# Mutational steps on a minibinder for an Arenimonas SRPBCC domain-containing protein

Target, an SRPBCC domain-containing protein from Arenimonas: MAIAPDLIATPGVVDLSFRRLLPAPRARVWAAWTEAARFAQWFGPHGSRVDPCEVDARVGGRLFFCHRHLDYPDVWVLGEYTEVVPMERLVFTVGFADPDGQPRPRDNFAAQSRIEVVLSDHAAGTEMRIRHTGLSSDQGESIGWRQSLERLESLFRTDPA

Starting binder, 82 residues: MEEITEEDIRELRELHRKVREKYKNSKDFDRSVLFILSAVDRFLEEYEKNGGSDISSEEFFDEFFSPEEFKSVIRLLRQQLQ

Folding the sequences together gives this model.
Amino acid sequence: MAIAPDLIATPGVVDLSFRRLLPAPRARVWAAWTEAARFAQWFGPHGSRVDPCEVDARVGGRLFFCHRHLDYPDVWVLGEYTEVVPMERLVFTVGFADPDGQPRPRDNFAAQSRIEVVLSDHAAGTEMRIRHTGLSSDQGESIGWRQSLERLESLFRTDPA
Amino acid sequence: MEEITEEDIRELRELHRKVREKYKNSKDFDRSVLFILSAVDRFLEEYEKNGGSDISSEEFFDEFFSPEEFKSVIRLLRQQLQ
């Protein structure tokens, strides 16, 4: 049986990592992840919106939202926060869900993946590091992260405070 | 080998159309496919704004897709049609 995780982790496949320098204090960046109204402003591809959006950023709390797009079907996401260290570290799962908030595993899709967000102070504001693990060999998530992070960065360019 | 041609753009457009049609009312539509299709929407829209000719400028493609990302997008779209 040659399915060891190390052999699966080829370039550009299992784990995604991103680093951004954001011109805002950690409290503002933290709020962008942990307050539903703010999270909904940036998370997702260009041309989409997040609605509804439920964020309960405490250990055991629920993350539940829909990516809506004019031209494509709704994509419902359900997750759970597993680590919450205010303004420092946020860890949660994400998975495929039905509109009624129930997990909906699919034959061709990973049941869940895990997102880790680490924030630290930086002379330019906040250094944010993200790891997204538990993904299949699908590179669409990397493209989606670039789009979401562009939207997040845009929020701070016009109102850094 | 890094140049993206008009034939590549035509293939991208056709694959995008087919994948969009495949998932039009599908219950199996997921975030990855949404992200890919949305990114291709932006890319094609900007490509058309710039005349739609062979734009092998690294600056244009670096804004949307590196050459490797472009090839990966084509591959991923083909996989959706298997």
């Amino acid at each position: 049986m040659a399915i060891a995780p190390d052999l699966i982790a080829t370039p550009g496949v299992v784990d995604l990592s991103f680093r951004r320098l954001l011109p805002a204090p950690r409290a503002r960046v933290w709020a962008a992840w942990t307050e539903a109204a703010r999270f909904a402003q940036w998370f997702g591809p260009h041309g989409s919106r997040v609605d509804p959006c439920e964020v309960d950023a405490r250990v055991g709390g629920r993350l539940f939202f829909c990516h809506r797009h004019l031209d494509y079907p709704d994509v419902w996401v359900l997750g759970e926060y597993t680590e919450v260290v205010p303004m420092e570290r946020l860890v949660f799962t994400v998975g495929f869900a039905d509109p009624d908030g129930q997990p909906r595993p699919r034959d061709n899709f990973a049941a869940q993946s895990r997102i880790e967000v680490v924030l630290s102070d930086h002379a330019a504001g906040t250094e944010m590091r993200i790891r997204h693990t538990g993904l299949s060999s699908d590179q669409g998530e990397s493209i989606g992260w670039r789009q979401s992070l562009e939207r997040l960065e845009s929020l701070f360019r016009t109102d850094p405070a | 080998m890094e140049e993206i041609t008009e034939e590549d753009i035509r293939e991208l457009r056709e694959l995008h159309r087919k994948v969009r049609e495949k998932y039009k009312n599908s219950k199996d539509f997921d975030r990855s496919v949404l992200f890919i299709l949305s990114a291709v929407d932006r890319f094609l829209e900007e490509y058309e704004k710039n005349g739609g000719s062979d734009i092998s400028s690294e600056e244009f493609f670096d804004e949307f897709f590196s050459p490797e990302e472009f090839k990966s997008v084509i591959r991923l779209l083909r996989q959706q049609l298997q």

The site combined the target's helix around Glu141–Glu150, strand residues including His67, Val75 and Phe96, and loops bearing Pro45, Tyr72, Arg104 and Arg106. The binder met it mainly through its second helix and the preceding loop, at positions 27–30. All structures and binding effects described here were computed, and none was measured. Each step mutated the running best and was compared with it.

## 1. Val19Ala and Phe29Pro

Predicted affinity fell with Val19Ala and Phe29Pro, and the pair was dropped. Position 19, in the binder's first helix, had no lasting target contact in either form. In the loop, Phe29 had rested against the target's Tyr72, Pro73 and Val75, whereas proline reached only Pro73. Losing the aromatic ring was the likelier cost.

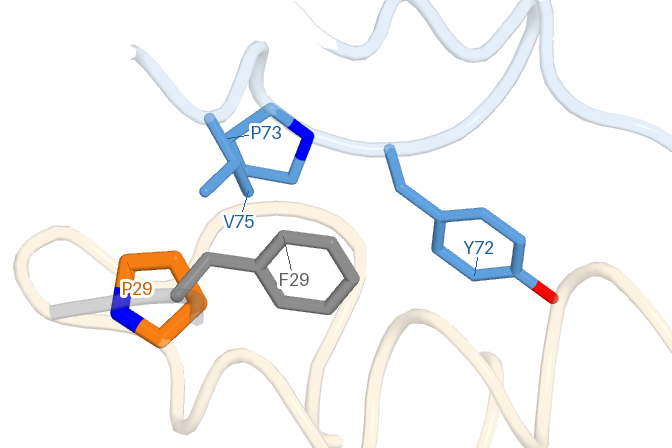
Phe29Pro beside target Tyr72, Pro73 and Val75, with the old side chain gray, the new one orange and target residues blue. The close-ups each come from a single predicted structure, whose polar contacts are dashed; the discussion ignores those that don't recur across predictions.

## 2. Asp28Asn and Phe35Pro

The design carrying Asp28Asn and Phe35Pro came out far behind in the prediction and was discarded. It could not be placed reliably on the target. Asp28 had formed a salt bridge with target Arg106, while Phe35 had covered target Pro45 and neighboring residues and hydrogen-bonded to Gln147 through its backbone. Proline may have distorted the second helix, although the lost charge could also have contributed.

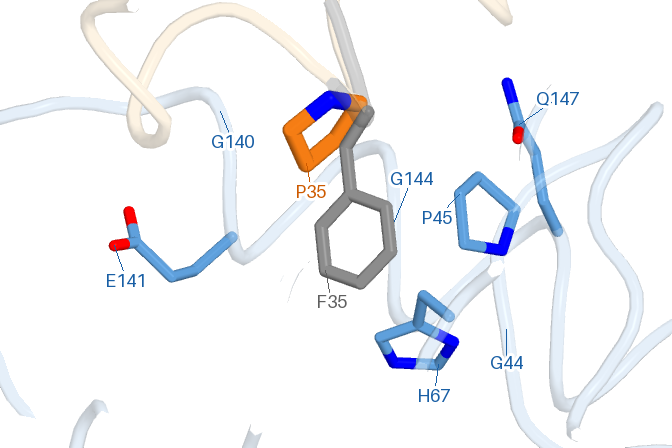
Phe35Pro near target Pro45, His67, Gly140, Glu141 and Gln147.

## 3. Phe29Pro

On its own, Phe29Pro lowered predicted affinity and was rejected. Proline gained a backbone hydrogen bond to target Arg106 but gave up the packing on Tyr72, Pro73 and Val75. This mutation could therefore account for the loss in step 1, probably because that nonpolar patch suited a broad ring.

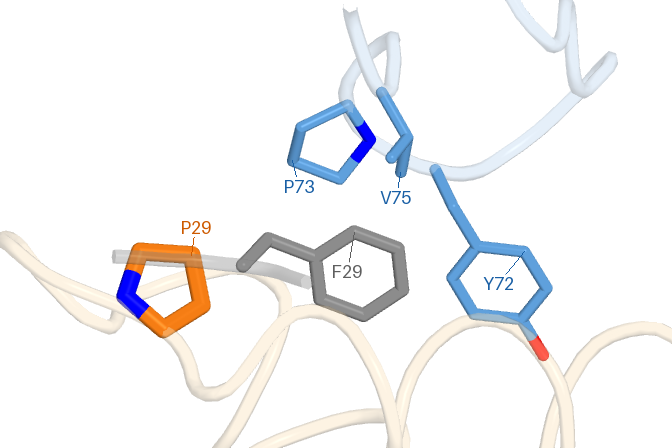
Phe29Pro with target Tyr72, Pro73 and Val75.

## 4. Ser32Asn

Ser32Asn left predicted affinity essentially unchanged and was not kept. Near the start of the second helix, serine had touched target Gly140. Asparagine instead lay against Gln139 and Glu141 and hydrogen-bonded to the latter. The binder's Arg31 lost its salt bridge to that same glutamate, so one polar interaction may simply have replaced another.

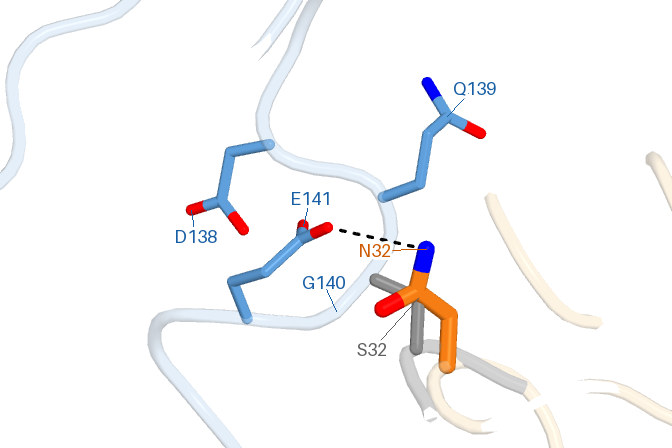
Ser32Asn beside target Gln139, Gly140 and Glu141.

## 5. Arg31Val and Phe35Ala

With Arg31Val and Phe35Ala, predicted affinity rose, giving a new running best. Arg31 had lain along the target's His67, Val75 and Val77 and paired with Glu141, whereas valine packed on Pro45 and His67. Ala35 touched target Pro45 and Ile143 and preserved the backbone bond to Gln147. The binder also gained hydrogen bonds from the Phe29 backbone to Arg106 and from Ser38 to the His46 backbone. Smaller side chains perhaps let the second helix seat better, but neither mutation was tested alone.

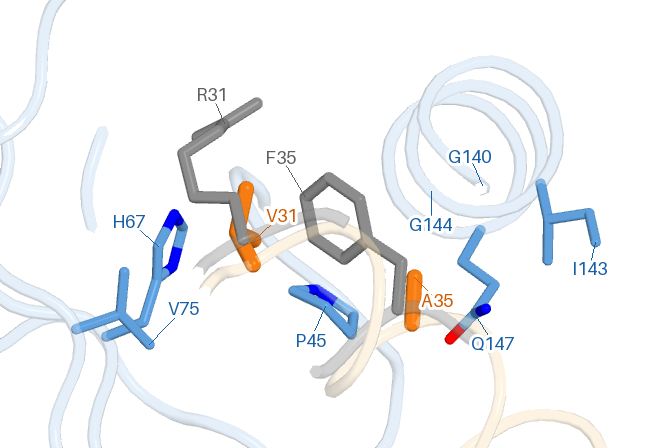
Arg31Val and Phe35Ala among target Pro45, His67, Val75, Ile143 and Gln147.

## 6. Phe29Tyr and Ile36Ala

Phe29Tyr with Ile36Ala came out behind in the prediction and was set aside. Tyrosine hydrogen-bonded to the backbone of target Pro73 and still packed on Pro73 and Val75, but lost the contacts with Tyr72 and Arg106. In the second helix, Ile36 had met target Gly140, while alanine only grazed Ile143. Either loss could have mattered.

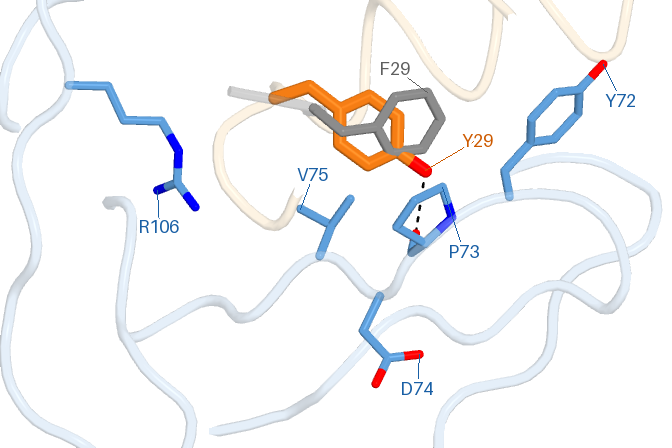
Phe29Tyr near target Tyr72, Pro73, Val75 and Arg106.

## 7. Val31Ile and Asp54Ile

The prediction hardly moved with Val31Ile and Asp54Ile, so the running best stood. Isoleucine at 31 met the same target residues as valine, Pro45 and His67, suggesting room for either branched side chain. Loop position 54 stayed clear of the target.

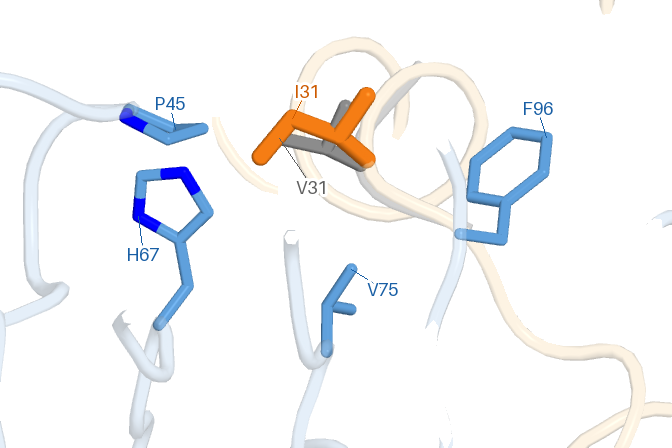
Val31Ile with target Pro45, His67, Val75 and Phe96.

## 8. Ser32Pro and Ile55Glu

Ser32Pro and Ile55Glu finished level in the prediction and were not adopted. Proline kept serine's contacts with target Gly140 and Glu141 and added Gln139, while loop position 55 made no persistent contact. Proline is often tolerated in a helix's first turn, which may explain the contrast with step 2.

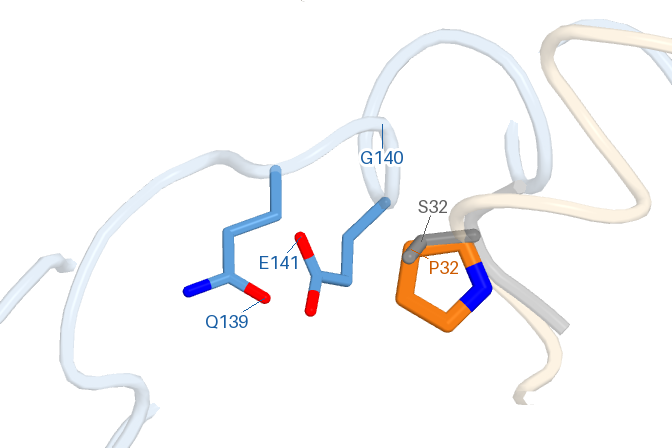
Ser32Pro against target Gln139, Gly140 and Glu141.

## 9. Asp30Glu and Ser32Asp

Predicted affinity fell sharply with Asp30Glu and Ser32Asp, and both were discarded. The longer Glu30 left target Phe96 for Arg106 and Phe109. Asp32 touched more of the target than serine had, but put a negative charge next to Glu141. Repulsion was a plausible cause, though the pairing left it unproven.

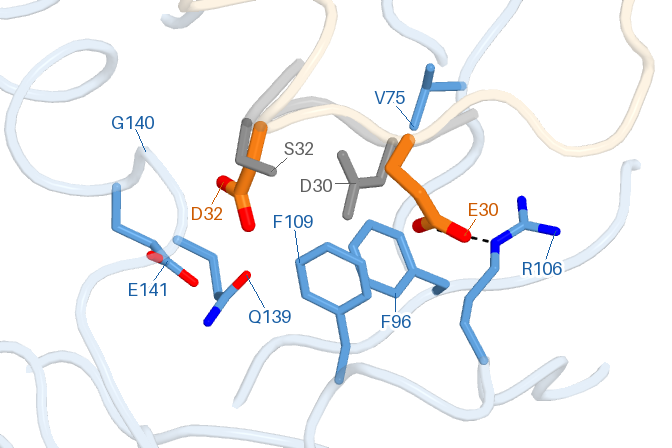
Asp30Glu and Ser32Asp near target Phe96, Arg106, Phe109 and Glu141.

## 10. Phe29Tyr and Glu69Arg

Combining Phe29Tyr with Glu69Arg made little difference to predicted affinity, and neither was retained. Tyrosine again packed on target Pro73 and Val75. In the binder's fourth helix, arginine at 69 gave up the salt bridge to target Arg146. Tyrosine's apparent tolerance here pointed toward Ile36Ala as the cost in step 6, without isolating it.

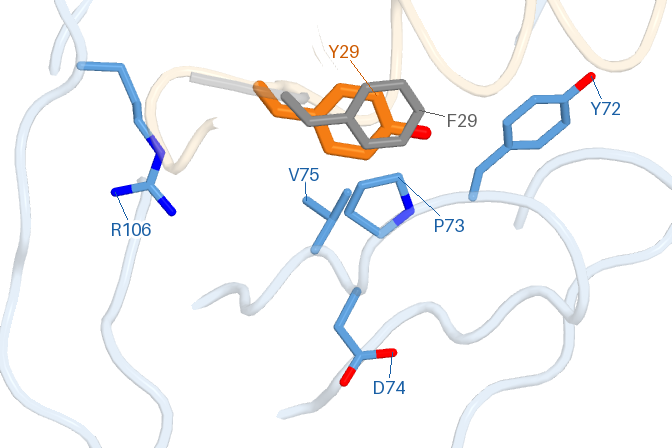
Phe29Tyr beside target Tyr72, Pro73, Val75 and Arg106.

## 11. Asp30Thr and Ser32Asn

Asp30Thr with Ser32Asn came out ahead in the prediction and became the running best. Asp30 had touched only Phe96 on the target, while threonine also reached Arg106 and Phe109. Asn32 packed on Phe109 and hydrogen-bonded to Glu141 and the Gln139 backbone, where serine had only made packing contacts. Uncharged residues probably suited this aromatic and acidic surface. Ser32Asn had made no difference in step 4, so the gain may have required Thr30, the mutations from step 5, or both.

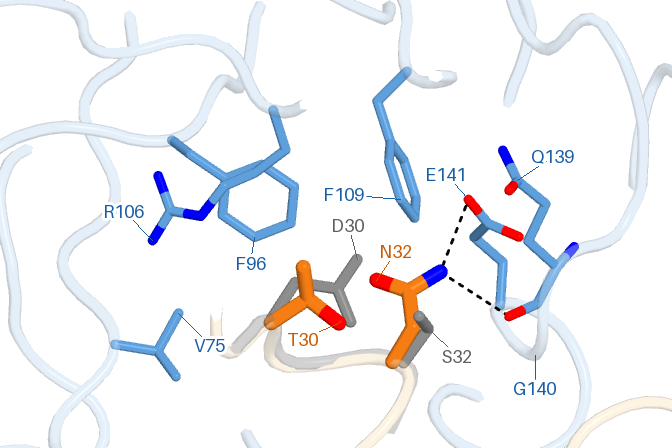
Asp30Thr and Ser32Asn among target Phe96, Arg106, Phe109, Gln139 and Glu141.

## 12. Asp28Tyr and Leu34Val

A large fall in predicted affinity followed Asp28Tyr and Leu34Val, which were rejected. Asp28 had by now paired with target Arg104. Tyrosine merely brushed Arg104 and Arg106, and the binder's Lys27 lost its backbone bond to Arg104. Val34 kept leucine's partners, target Pro45, His69 and Tyr72. The contacts implicated the lost loop interactions, although valine's shorter reach and weaker helix preference could have contributed.

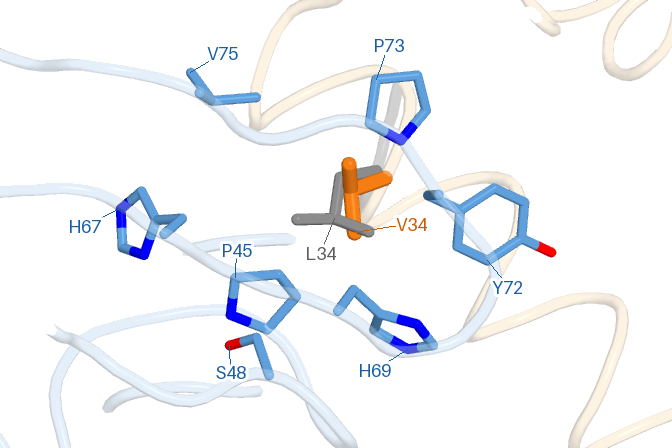
Leu34Val with target Pro45, His67, His69 and Tyr72.

## 13. Arg42Lys and Phe64Thr

Predicted affinity held steady with Arg42Lys and Phe64Thr, and the running best stayed. In the second helix, lysine still lay against target His46 but lost arginine's hydrogen bond to it and the salt bridge to Glu150. Position 64, in the third helix, had no stable contact either way. The lost bonds apparently contributed little.

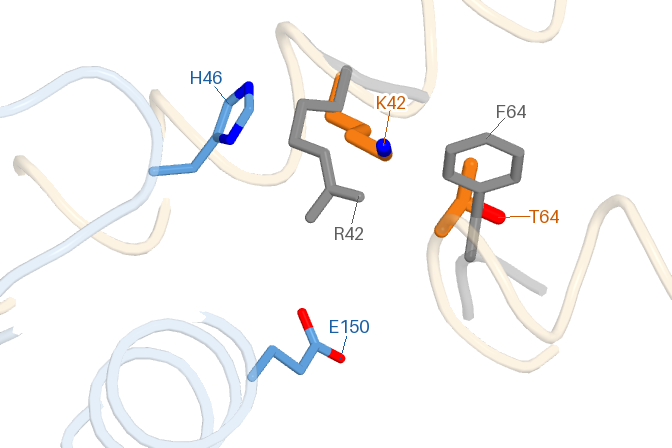
Arg42Lys and Phe64Thr, with target His46 and Glu150.

## 14. Lys27Trp

Lys27Trp put the design far behind in the prediction and was dropped. The loop's backbone bond to target Arg104 disappeared, and tryptophan made only glancing contact with Arg106. The binder shifted, losing the salt bridges from Arg20 to target Asp71 and from Asp28 to Arg104, along with Phe29's packing on Tyr72. The bulky ring seemed incompatible with the loop's previous placement.

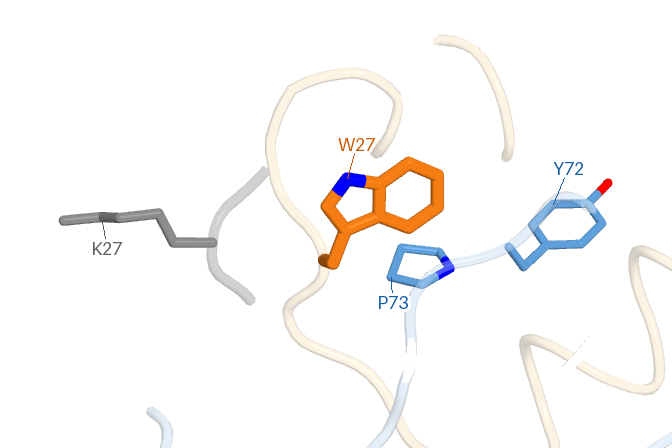
Lys27Trp near target Tyr72 and Pro73, with the old binder laid onto the new pose.

## 15. Lys27Arg and Phe64Leu

Lys27Arg and Phe64Leu produced no appreciable change in predicted affinity and were not carried forward. Arginine kept the backbone bond to target Arg104, added another to Arg106 and paired with Asp98. Leu64 gained a backbone bond to target Arg146. Repulsion between the binder's Arg27 and the target's Arg104 may have offset these gains.

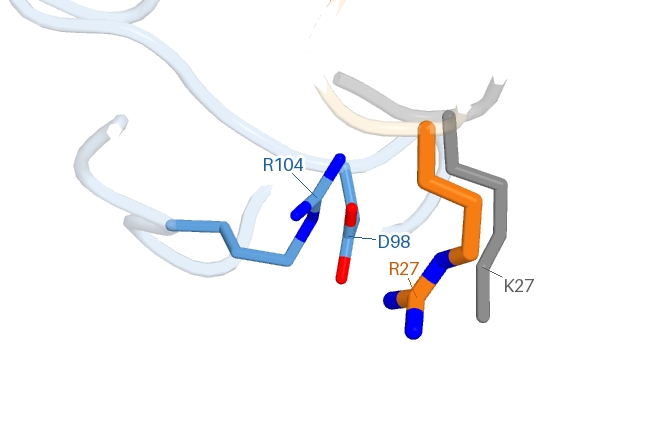
Lys27Arg with target Asp98 and Arg104.

## 16. Phe65Leu and Glu69Asp

With Phe65Leu and Glu69Asp, the prediction was about even, and the running best was retained. Loop position 65 had no sustained target contact, and the shorter Asp69 no longer reached target Arg146. As in step 10, that salt bridge appeared dispensable.

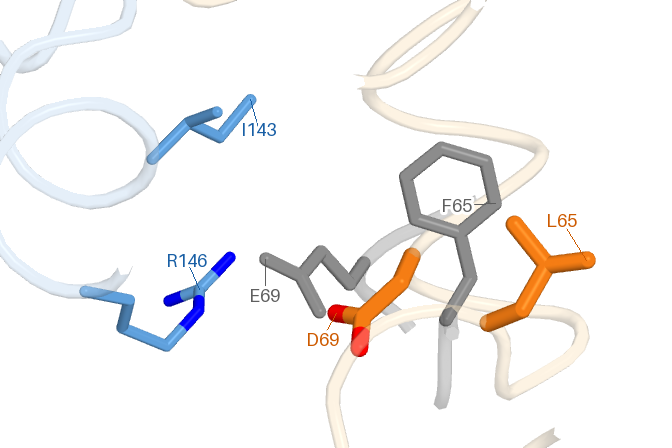
Phe65Leu and Glu69Asp, with target Ile143 and Arg146.

## 17. Ser72Leu

Ser72Leu raised predicted affinity and was kept. The serine, in the binder's fourth helix, had made no regular contact with the target. Leucine packed on target Ile143, which the binder's Glu69 now touched as well. Covering this hydrophobic side chain most likely explained the gain.

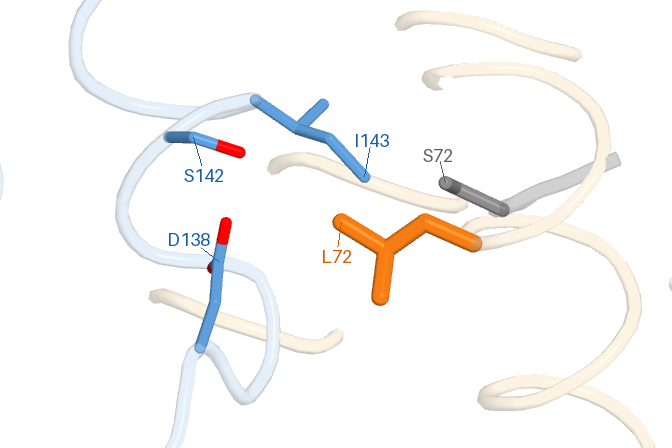
Ser72Leu beside target Asp138, Ser142 and Ile143.

## The resulting design and the target's preferences

The best design overall carried Asp30Thr, Arg31Val, Ser32Asn, Phe35Ala and Ser72Leu. It came out far ahead of the start in the prediction, with a confidently modelled interface.

Final binder: MEEITEEDIRELRELHRKVREKYKNSKDFTVNVLAILSAVDRFLEEYEKNGGSDISSEEFFDEFFSPEEFKLVIRLLRQQLQ

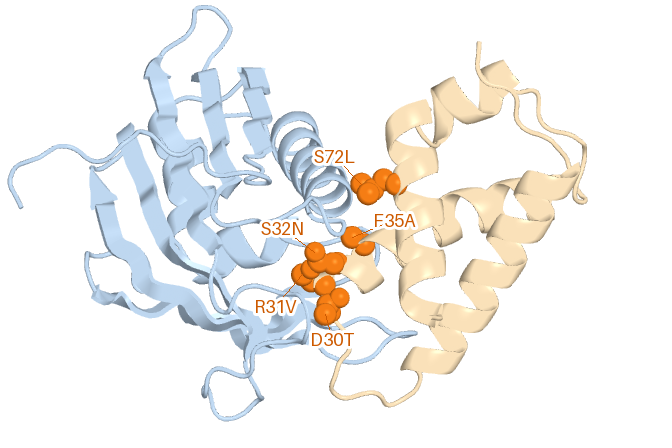
The whole final complex, with the target pale blue, the binder pale orange and side chains that differ from the start as orange spheres.

In the binder's loop, the predictions favored lysine or arginine at 27 and aspartate at 28, facing target Arg104, and an aromatic ring at 29 over target Pro73 and Val75. Thr30 and Asn32 were favored as an uncharged pair beside target Phe96, Phe109 and Glu141. Along the second helix, the preferred combination was valine or isoleucine at 31 with alanine at 35, both against target Pro45, while Leu34 stayed in place. A hydrophobic leucine at 72 suited target Ile143. The salt bridges from binder positions 42 and 69 appeared to matter little.

The predictions argued against tryptophan at 27 and proline at 29. On evidence from paired mutations only, they also discouraged replacing Asp28, shortening Leu34 or Ile36, putting proline at 35, and combining glutamate at 30 with aspartate at 32 near the target's Glu141.